Side-chain substitutions in a minibinder against very short patch repair endonuclease

This site on very short patch repair endonuclease poses a mixed chemical problem. It offers a β-strand with backbone groups available for hydrogen bonding, next to a helix where small hydrophobic residues lie among charged ones. A binder has to fit both surfaces while compensating for the water it displaces from polar groups.

Target sequence: MPARLGPPPEPSSAAVSRSMKGNKARNTKPELELRRLLREAGYPGYRLHWKKAPGHPDIAYPGRRVAIFVNGCYWHRCPHCRPPSPKANSQFWERKFELNQERDARKQRELEEAEWTVLVVWECELREEPNRVLAVILGVLGRKR

Starting binder, 63 residues: MTEKELIKEARRIARRLYENGDNDPYKPIPVEEPEGKFKVVIDYPLFAVELKESGTIKLRRKQ

Structure prediction before any mutation:
């Protein structure tokens, strides 16, 4: 009898690896993509992680008082994607996610209190419908005062 | 933001969405929220844009 073919090693922990990379605070892949789209749309004048804005938004247009947060779905716990949580050290990760969500909410409130317009962009929305995300942002950026 | 200002913002966003091919009719409608707050919603079949009076704007996917 021929030996049973074993499957190749399965599966990489790509989801875990991707979420650890998504833990970096700056210059994530979705941030870089949105910046490119904004530049190509004629709005290159943003500031990155601008210290004078509450919450140091990922992308800021100070003259327009527009702040954009580009949230990785895994790290920021996207309510639509509902990404899985790590099974190992689950209590540690649950607390980590909770603290991050509390920080997100605080940054948003501080910006609102300072009369900034806050746009929250999820990586999944940007991946699936980049031009729709851009159209919403451009609708905000194109206002005249 | 006042309700009028928020509806004006919503219509500007909807025009951009229409130009981008999301051309279902829109109705920027004020919706009551708890504690006397409100938001304006631009409702589409597969998504919505929510504009809070506090200044937060979110694109929200539907089921």
């Amino acid at each position: 009898m021929p030996a049973r073919l074993g499957p190749p090693p399965e599966p990489s922990s790509a989801a875990v690896s991707r979420s650890m990379k998504g833990n970096k605070a700056r210059n994530t892949k979705p941030e870089l993509e949105l910046r490119r789209l904004l530049r190509e749309a004629g709005y290159p004048g943003y500031r990155l992680h601008w210290k004078k804005a509450p919450g140091h938004p990922d992308i800021a247009y100070p003259g327009r008082r527009v702040a954009i947060f580009v949230n990785g779905c895994y790290w920021h716990r996207c309510p639509h994607c509902r990404p899985p949580s790590p099974k190992a050290n689950s209590q540690f990760w649950e607390r980590k996610f909770e603290l991050n969500q509390e920080r997100d909410a605080r940054k948003q409130r501080e910006l609102e209190e300072a009369e900034w317009t806050v746009l929250v962009v999820w990586e999944c929305e940007l991946r699936e419908e980049p031009n729709r995300v851009l159209a919403v942002i451009l609708g905000v950026l194109g206002r005249k005062r | 933001m006042t309700e009028k200002e928020l509806i004006k913002e919503a219509r500007r966003i909807a025009r951009r969405l229409y130009e981008n091919g999301d051309n279902d009719p829109y109705k920027p409608i004020p919706v009551e929220e708890p504690e006397g707050k409100f938001k304006v919603v631009i409702d589409y079949p597969l998504f919505a844009v929510e504009l809070k009076e506090s200044g937060t704007i979110k694109l929200r996917r539907k089921q």

All structures and changes in binding described here were computed, and none was checked by experiment. Each round made one substitution in the parent sequence, meaning the best design up to that point.

1. Glutamine in place of Leu59, on the binder's fourth strand, ranked far lower than the starting design. The leucine had rested against target Glu125, Arg132 and Val133, whereas the variant could not be placed on the target with confidence. A polar amide was probably a poor match for the valine and the hydrocarbon stems of the two charged residues.

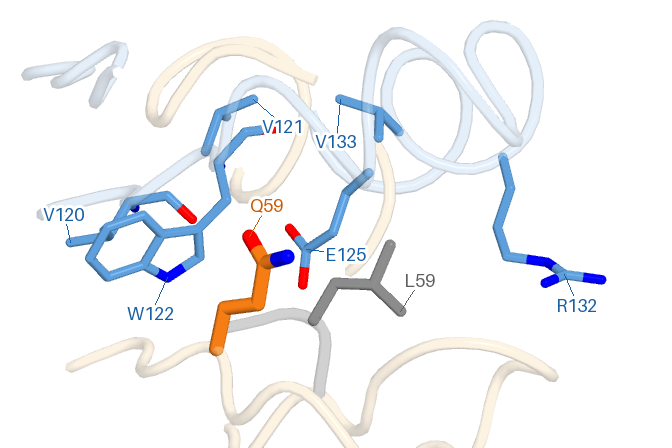
Glutamine (new, orange) in place of Leu59 (old, gray), overlaid on the parent's pose, with target residues including Glu125, Arg132 and Val133 in blue. Throughout, dashed lines are the polar contacts of just the one model drawn; the description keeps to bonds found in a majority of the models.

2. Methionine in place of Arg16, on the binder's first helix, was predicted to bind much more weakly. The arginine had lain across target Ala135, Leu138 and Gly139. No reliable pose emerged for the variant, so it is only a guess that this position needed a polar tip as well as a long stem.

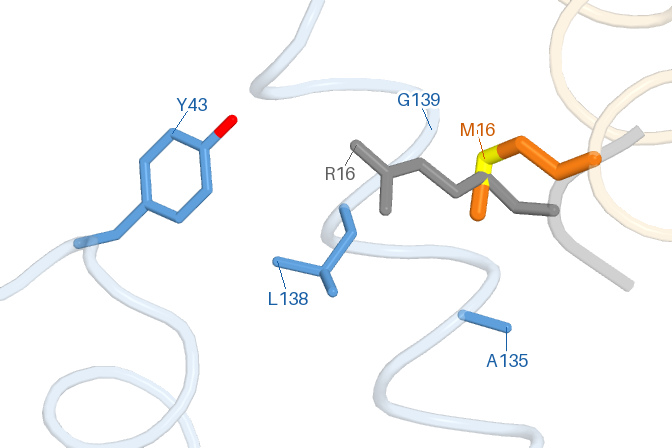
Methionine in place of Arg16, superimposed on the parent's pose beside target Tyr43, Ala135, Leu138 and Gly139.

3. Leucine in place of Thr56, on the fourth strand, was computed to be favorable and entered the parent sequence. Threonine's hydrogen bonds to target Gln108 and Glu112 gave way to a nonpolar contact with target Val118, while binder Leu59 lost touch with target Val133. Exposed hydrogen bonds compete with water, so covering the valine may have been worth more than keeping them.

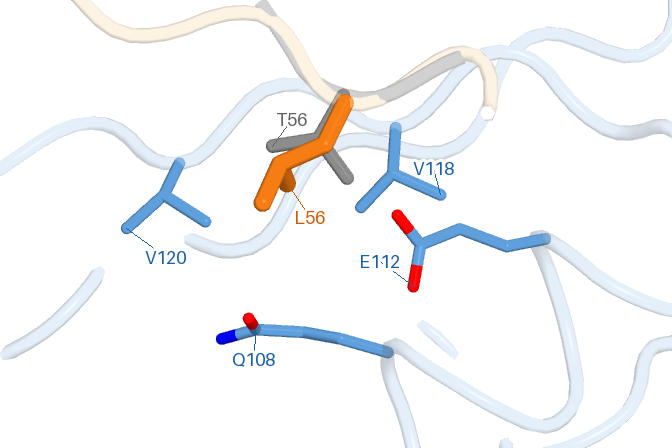
Leucine in place of Thr56, with target Gln108, Glu112, Val118 and Val120.

4. Methionine in place of Leu17, on the first helix, was strongly disfavored by the calculation. Leucine had fitted against Arg132, Ala135 and Val136 on the target helix, and the variant had no dependable binding pose. Both side chains are hydrophobic, which suggests that leucine's branched shape mattered.

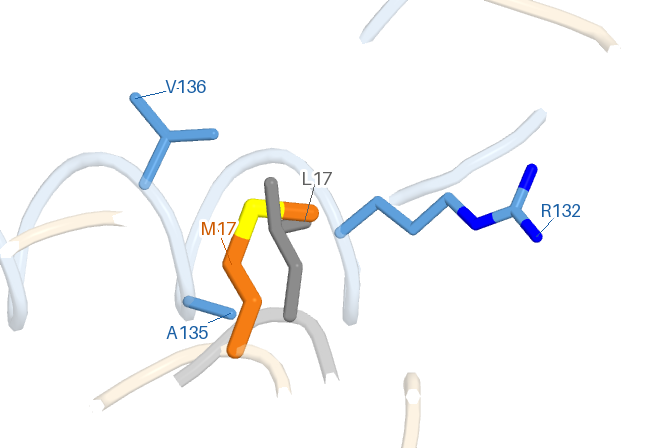
Methionine in place of Leu17, near target Arg132, Ala135 and Val136.

5. With isoleucine in place of Asp22, in a binder loop, the design was expected to be a much weaker binder. A salt bridge to target Arg132 became a simple packing contact, and binder Leu17 lost its contact with that arginine. Binder Asn20 also shifted from target Asn131 to Ala135, and binder Arg16 gained a hydrogen bond to target Tyr43. This round alone could not separate the loss of charge from the addition of bulk.

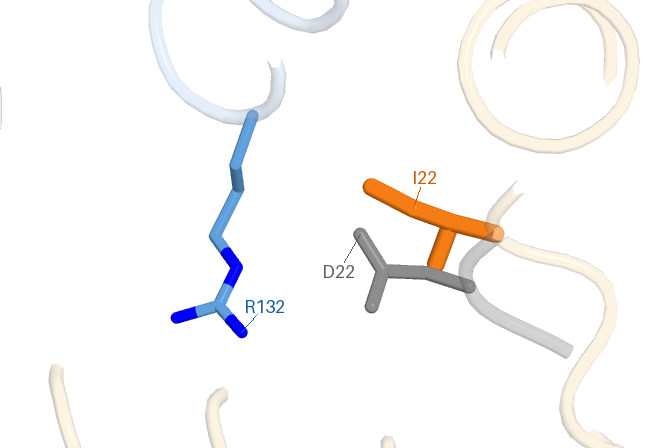
Isoleucine in place of Asp22, beside target Arg132.

6. Methionine in place of Leu59 ranked about level with the parent sequence, so leucine stayed. Methionine kept the contacts with target Glu125 and Arg132 and also reached Val133 and Val136, to no evident benefit. Set beside glutamine, which is similar in size, it suggested that nonpolar character counted for more here than exact shape.

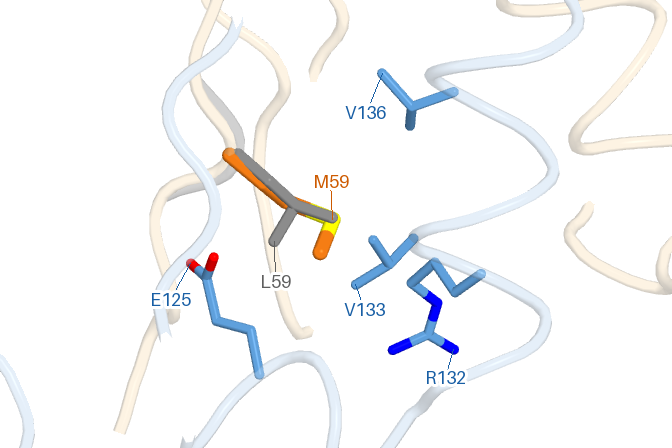
Methionine in place of Leu59, with target Glu125, Arg132, Val133 and Val136.

7. Leucine in place of Glu9, on the first helix, was predicted to bind much more tightly and was carried forward. In the parent sequence the glutamate only grazed target Val140, and leucine likewise just brushed Gly139 and Val140. The clearer change was at binder Arg12, which gained contacts with target Gly139 and Gly142 and a hydrogen bond to the backbone of Val140. The benefit may therefore have been indirect, perhaps because removing a nearby negative charge freed the arginine to engage the target.

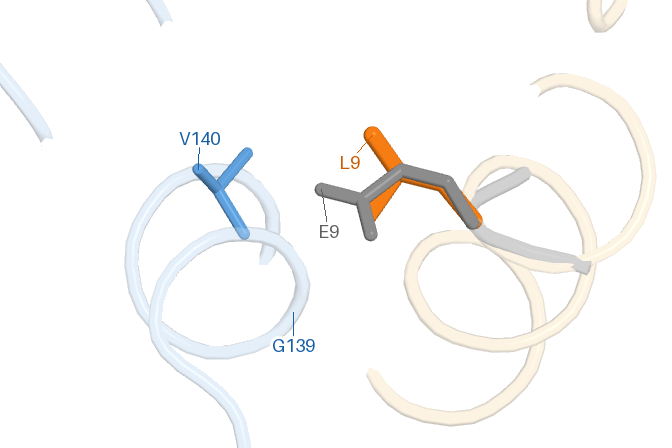
Leucine in place of Glu9, near target Gly139 and Val140.

8. Alanine in place of Phe47, on the third strand, was computed to be highly unfavorable. The ring had leaned on target Arg132, while alanine made no lasting contact. Binder Tyr44 picked up the arginine and binder Arg61 gained a backbone hydrogen bond with target His80, but binder Leu59 traded target Arg132 for Val133, and binder Leu17 lost target Ala135. The ring probably supported the surrounding side chains as well as covering the arginine.

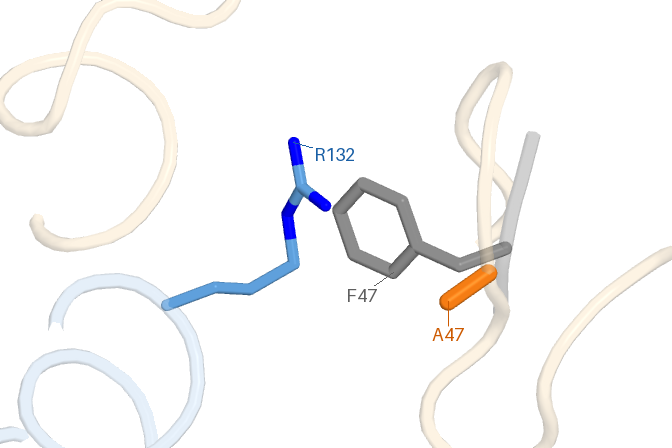
Alanine in place of Phe47, with target Arg132.

9. Proline in place of Glu32, on the first strand, left predicted binding essentially unchanged and was not kept. Neither residue had a persistent contact with the target, and the binder apparently tolerated proline's restricted backbone there.

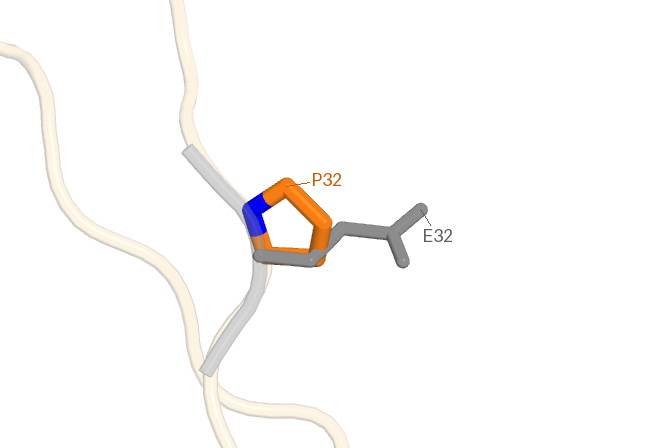
Proline in place of Glu32, with no target residue near enough to be drawn.

10. Histidine in place of Ile57, on the fourth strand, ranked lower. The backbone hydrogen bonds to target Val118 and Val120 survived, as did the contact with Thr117, but the side chain no longer met Leu119 or Val140. Binder Arg12 and Ile13 also lost their interactions with target Val140. A flat, polar ring seemed to fill this hydrophobic space poorly, even with the strands still paired.

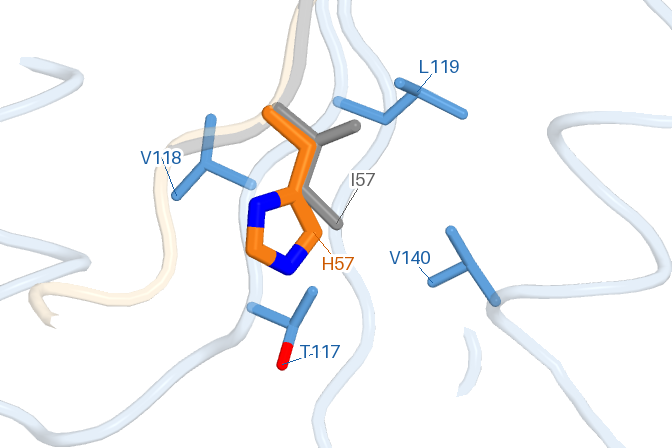
Histidine in place of Ile57, among target Thr117, Val118, Leu119 and Val140.

11. Isoleucine in place of Gly55, also on the fourth strand, was heavily disfavored by the calculation. The backbone hydrogen bond to target Val118 remained, yet contacts disappeared further along: binder Ile57, Leu59 and Arg61 lost their packing against target Thr117, Arg132 and His80, respectively. Making room for a branched side chain may have nudged the whole strand out of position.

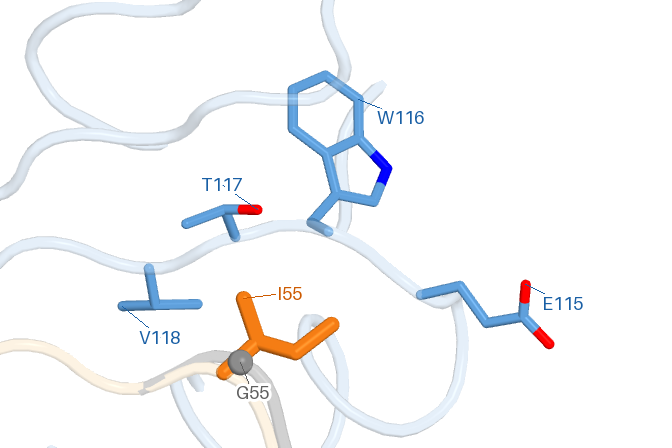
Isoleucine in place of Gly55, alongside target Glu115, Trp116, Thr117 and Val118.

12. Alanine in place of Asp22 was computed to be roughly neutral, and the aspartate was retained. The salt bridge to target Arg132 vanished and alanine made no regular contact, though binder Asn20 gained a hydrogen bond to the backbone of target Asn131. The charge thus appeared dispensable, making isoleucine's bulk or branching the likelier problem in round 5.

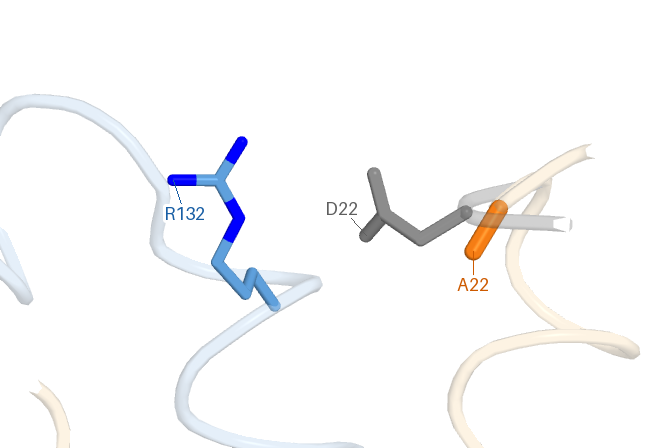
Alanine in place of Asp22, near target Arg132.

13. With proline in place of Leu59, the design was predicted to bind far more weakly. Leucine had touched target Glu125 and Arg132, but the variant's placement was too uncertain to interpret. Although nonpolar, proline lacks the reach of leucine or methionine and has no backbone NH, so it plausibly both left a gap and distorted this interface strand.

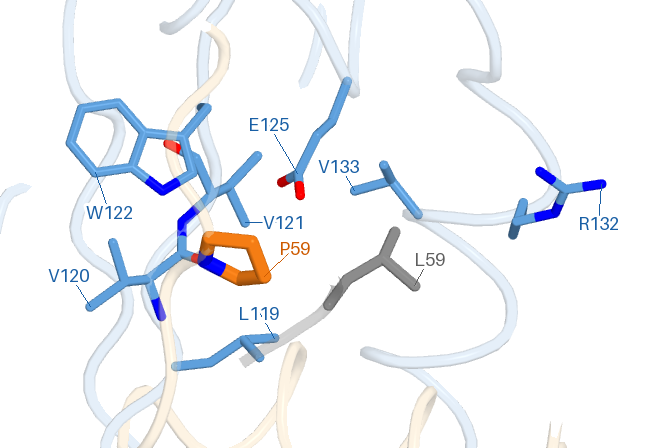
Proline in place of Leu59, overlaid on the parent's pose, with target residues including Val120, Glu125, Arg132 and Val133.

14. Methionine in place of Leu17, now in a parent sequence carrying Leu9, again ranked far lower. This time there was an interpretable pose, in which methionine kept target Arg132 but lost Ala135 and Val136. Binder Leu59 meanwhile gained target Val136 and lost Glu125. This supported the inference that leucine's shape suited these small residues on the target helix.

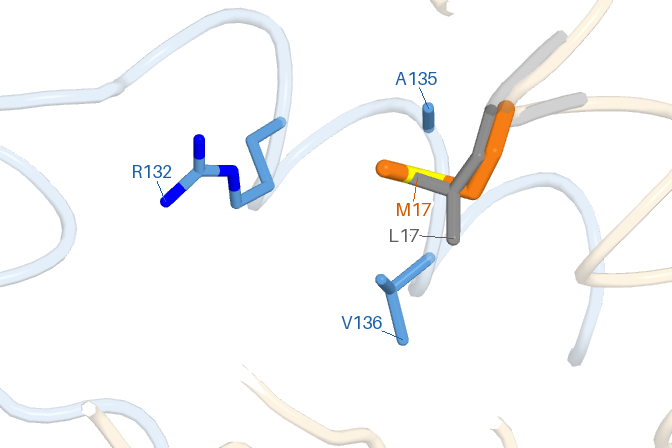
Methionine in place of Leu17, shown with target Arg132, Ala135 and Val136.

15. Tryptophan in place of Ile57 was expected to give a much weaker binder. The indole kept target Leu119 and reached Val133 and Val136, but contacts with Thr117 and Val140 were lost, along with the backbone hydrogen bonds to Val118 and Val120. Binder Gly55 also came unpaired from target Val118, and binder Ile13 and Leu17 lost target Val140 and Val136, respectively. New contacts from binder Leu9 and Asp22 did not compensate. The ring was probably too large and pried the strands apart.

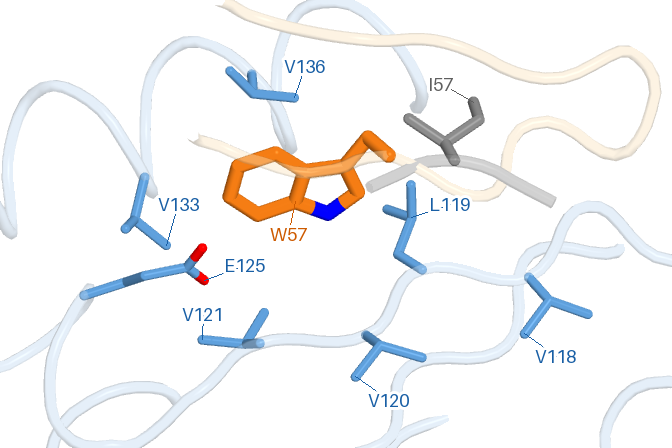
Tryptophan in place of Ile57, with target residues including Val118, Leu119, Val120, Val133 and Val136.

16. Isoleucine in place of Pro28, on the first strand, was favored by the calculation and was kept. Neither residue touched the target consistently, so the contacts do not explain the result. Isoleucine generally suits β-strands better than proline and may have steadied the binder's own fold.

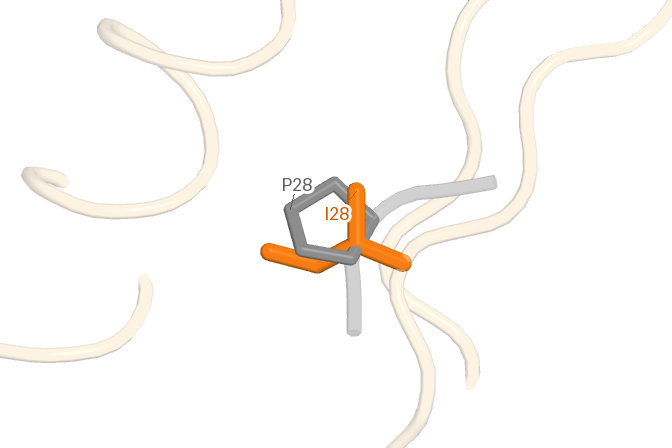
Isoleucine in place of Pro28, with no target residue close enough to show.

The best design combined leucine in place of Glu9, isoleucine in place of Pro28 and leucine in place of Thr56. It ranked far higher than the start, and its interface was predicted with confidence.

Final sequence: MTEKELIKLARRIARRLYENGDNDPYKIIPVEEPEGKFKVVIDYPLFAVELKESGLIKLRRKQ

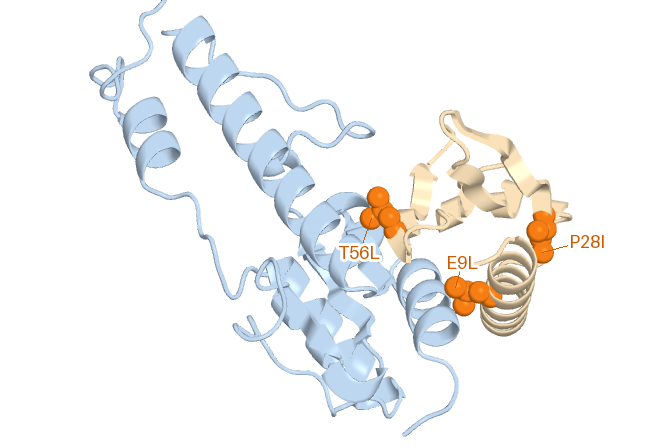
The whole final complex, with the target in pale blue, the binder in pale orange and the substituted Leu9, Ile28 and Leu56 as orange spheres.

For this target, the predictions favored a binder strand paired backbone to backbone with target Val118 and Val120. Along that strand they preferred glycine at 55, leucine at 56 to cover target Val118, isoleucine at 57 against target Leu119, and a long nonpolar residue, leucine or methionine, at 59. Against the target helix they favored branched Leu17, long polar-tipped Arg16 and the ring of Phe47 over target Arg132, with binder Arg12 and Ile13 adding contacts that were never varied directly. Leucine at 9 and isoleucine at 28 were preferred despite little or no direct contact.

By the same predictions, the things to avoid were bulk at binder positions 22 and 55, polar or oversized rings at 57, glutamine or proline at 59, methionine at 16 or 17, and removal of the ring at 47. Strand pairing and well-fitted nonpolar side chains appeared to matter more than the salt bridge at 22 or the side-chain hydrogen bonds at 56.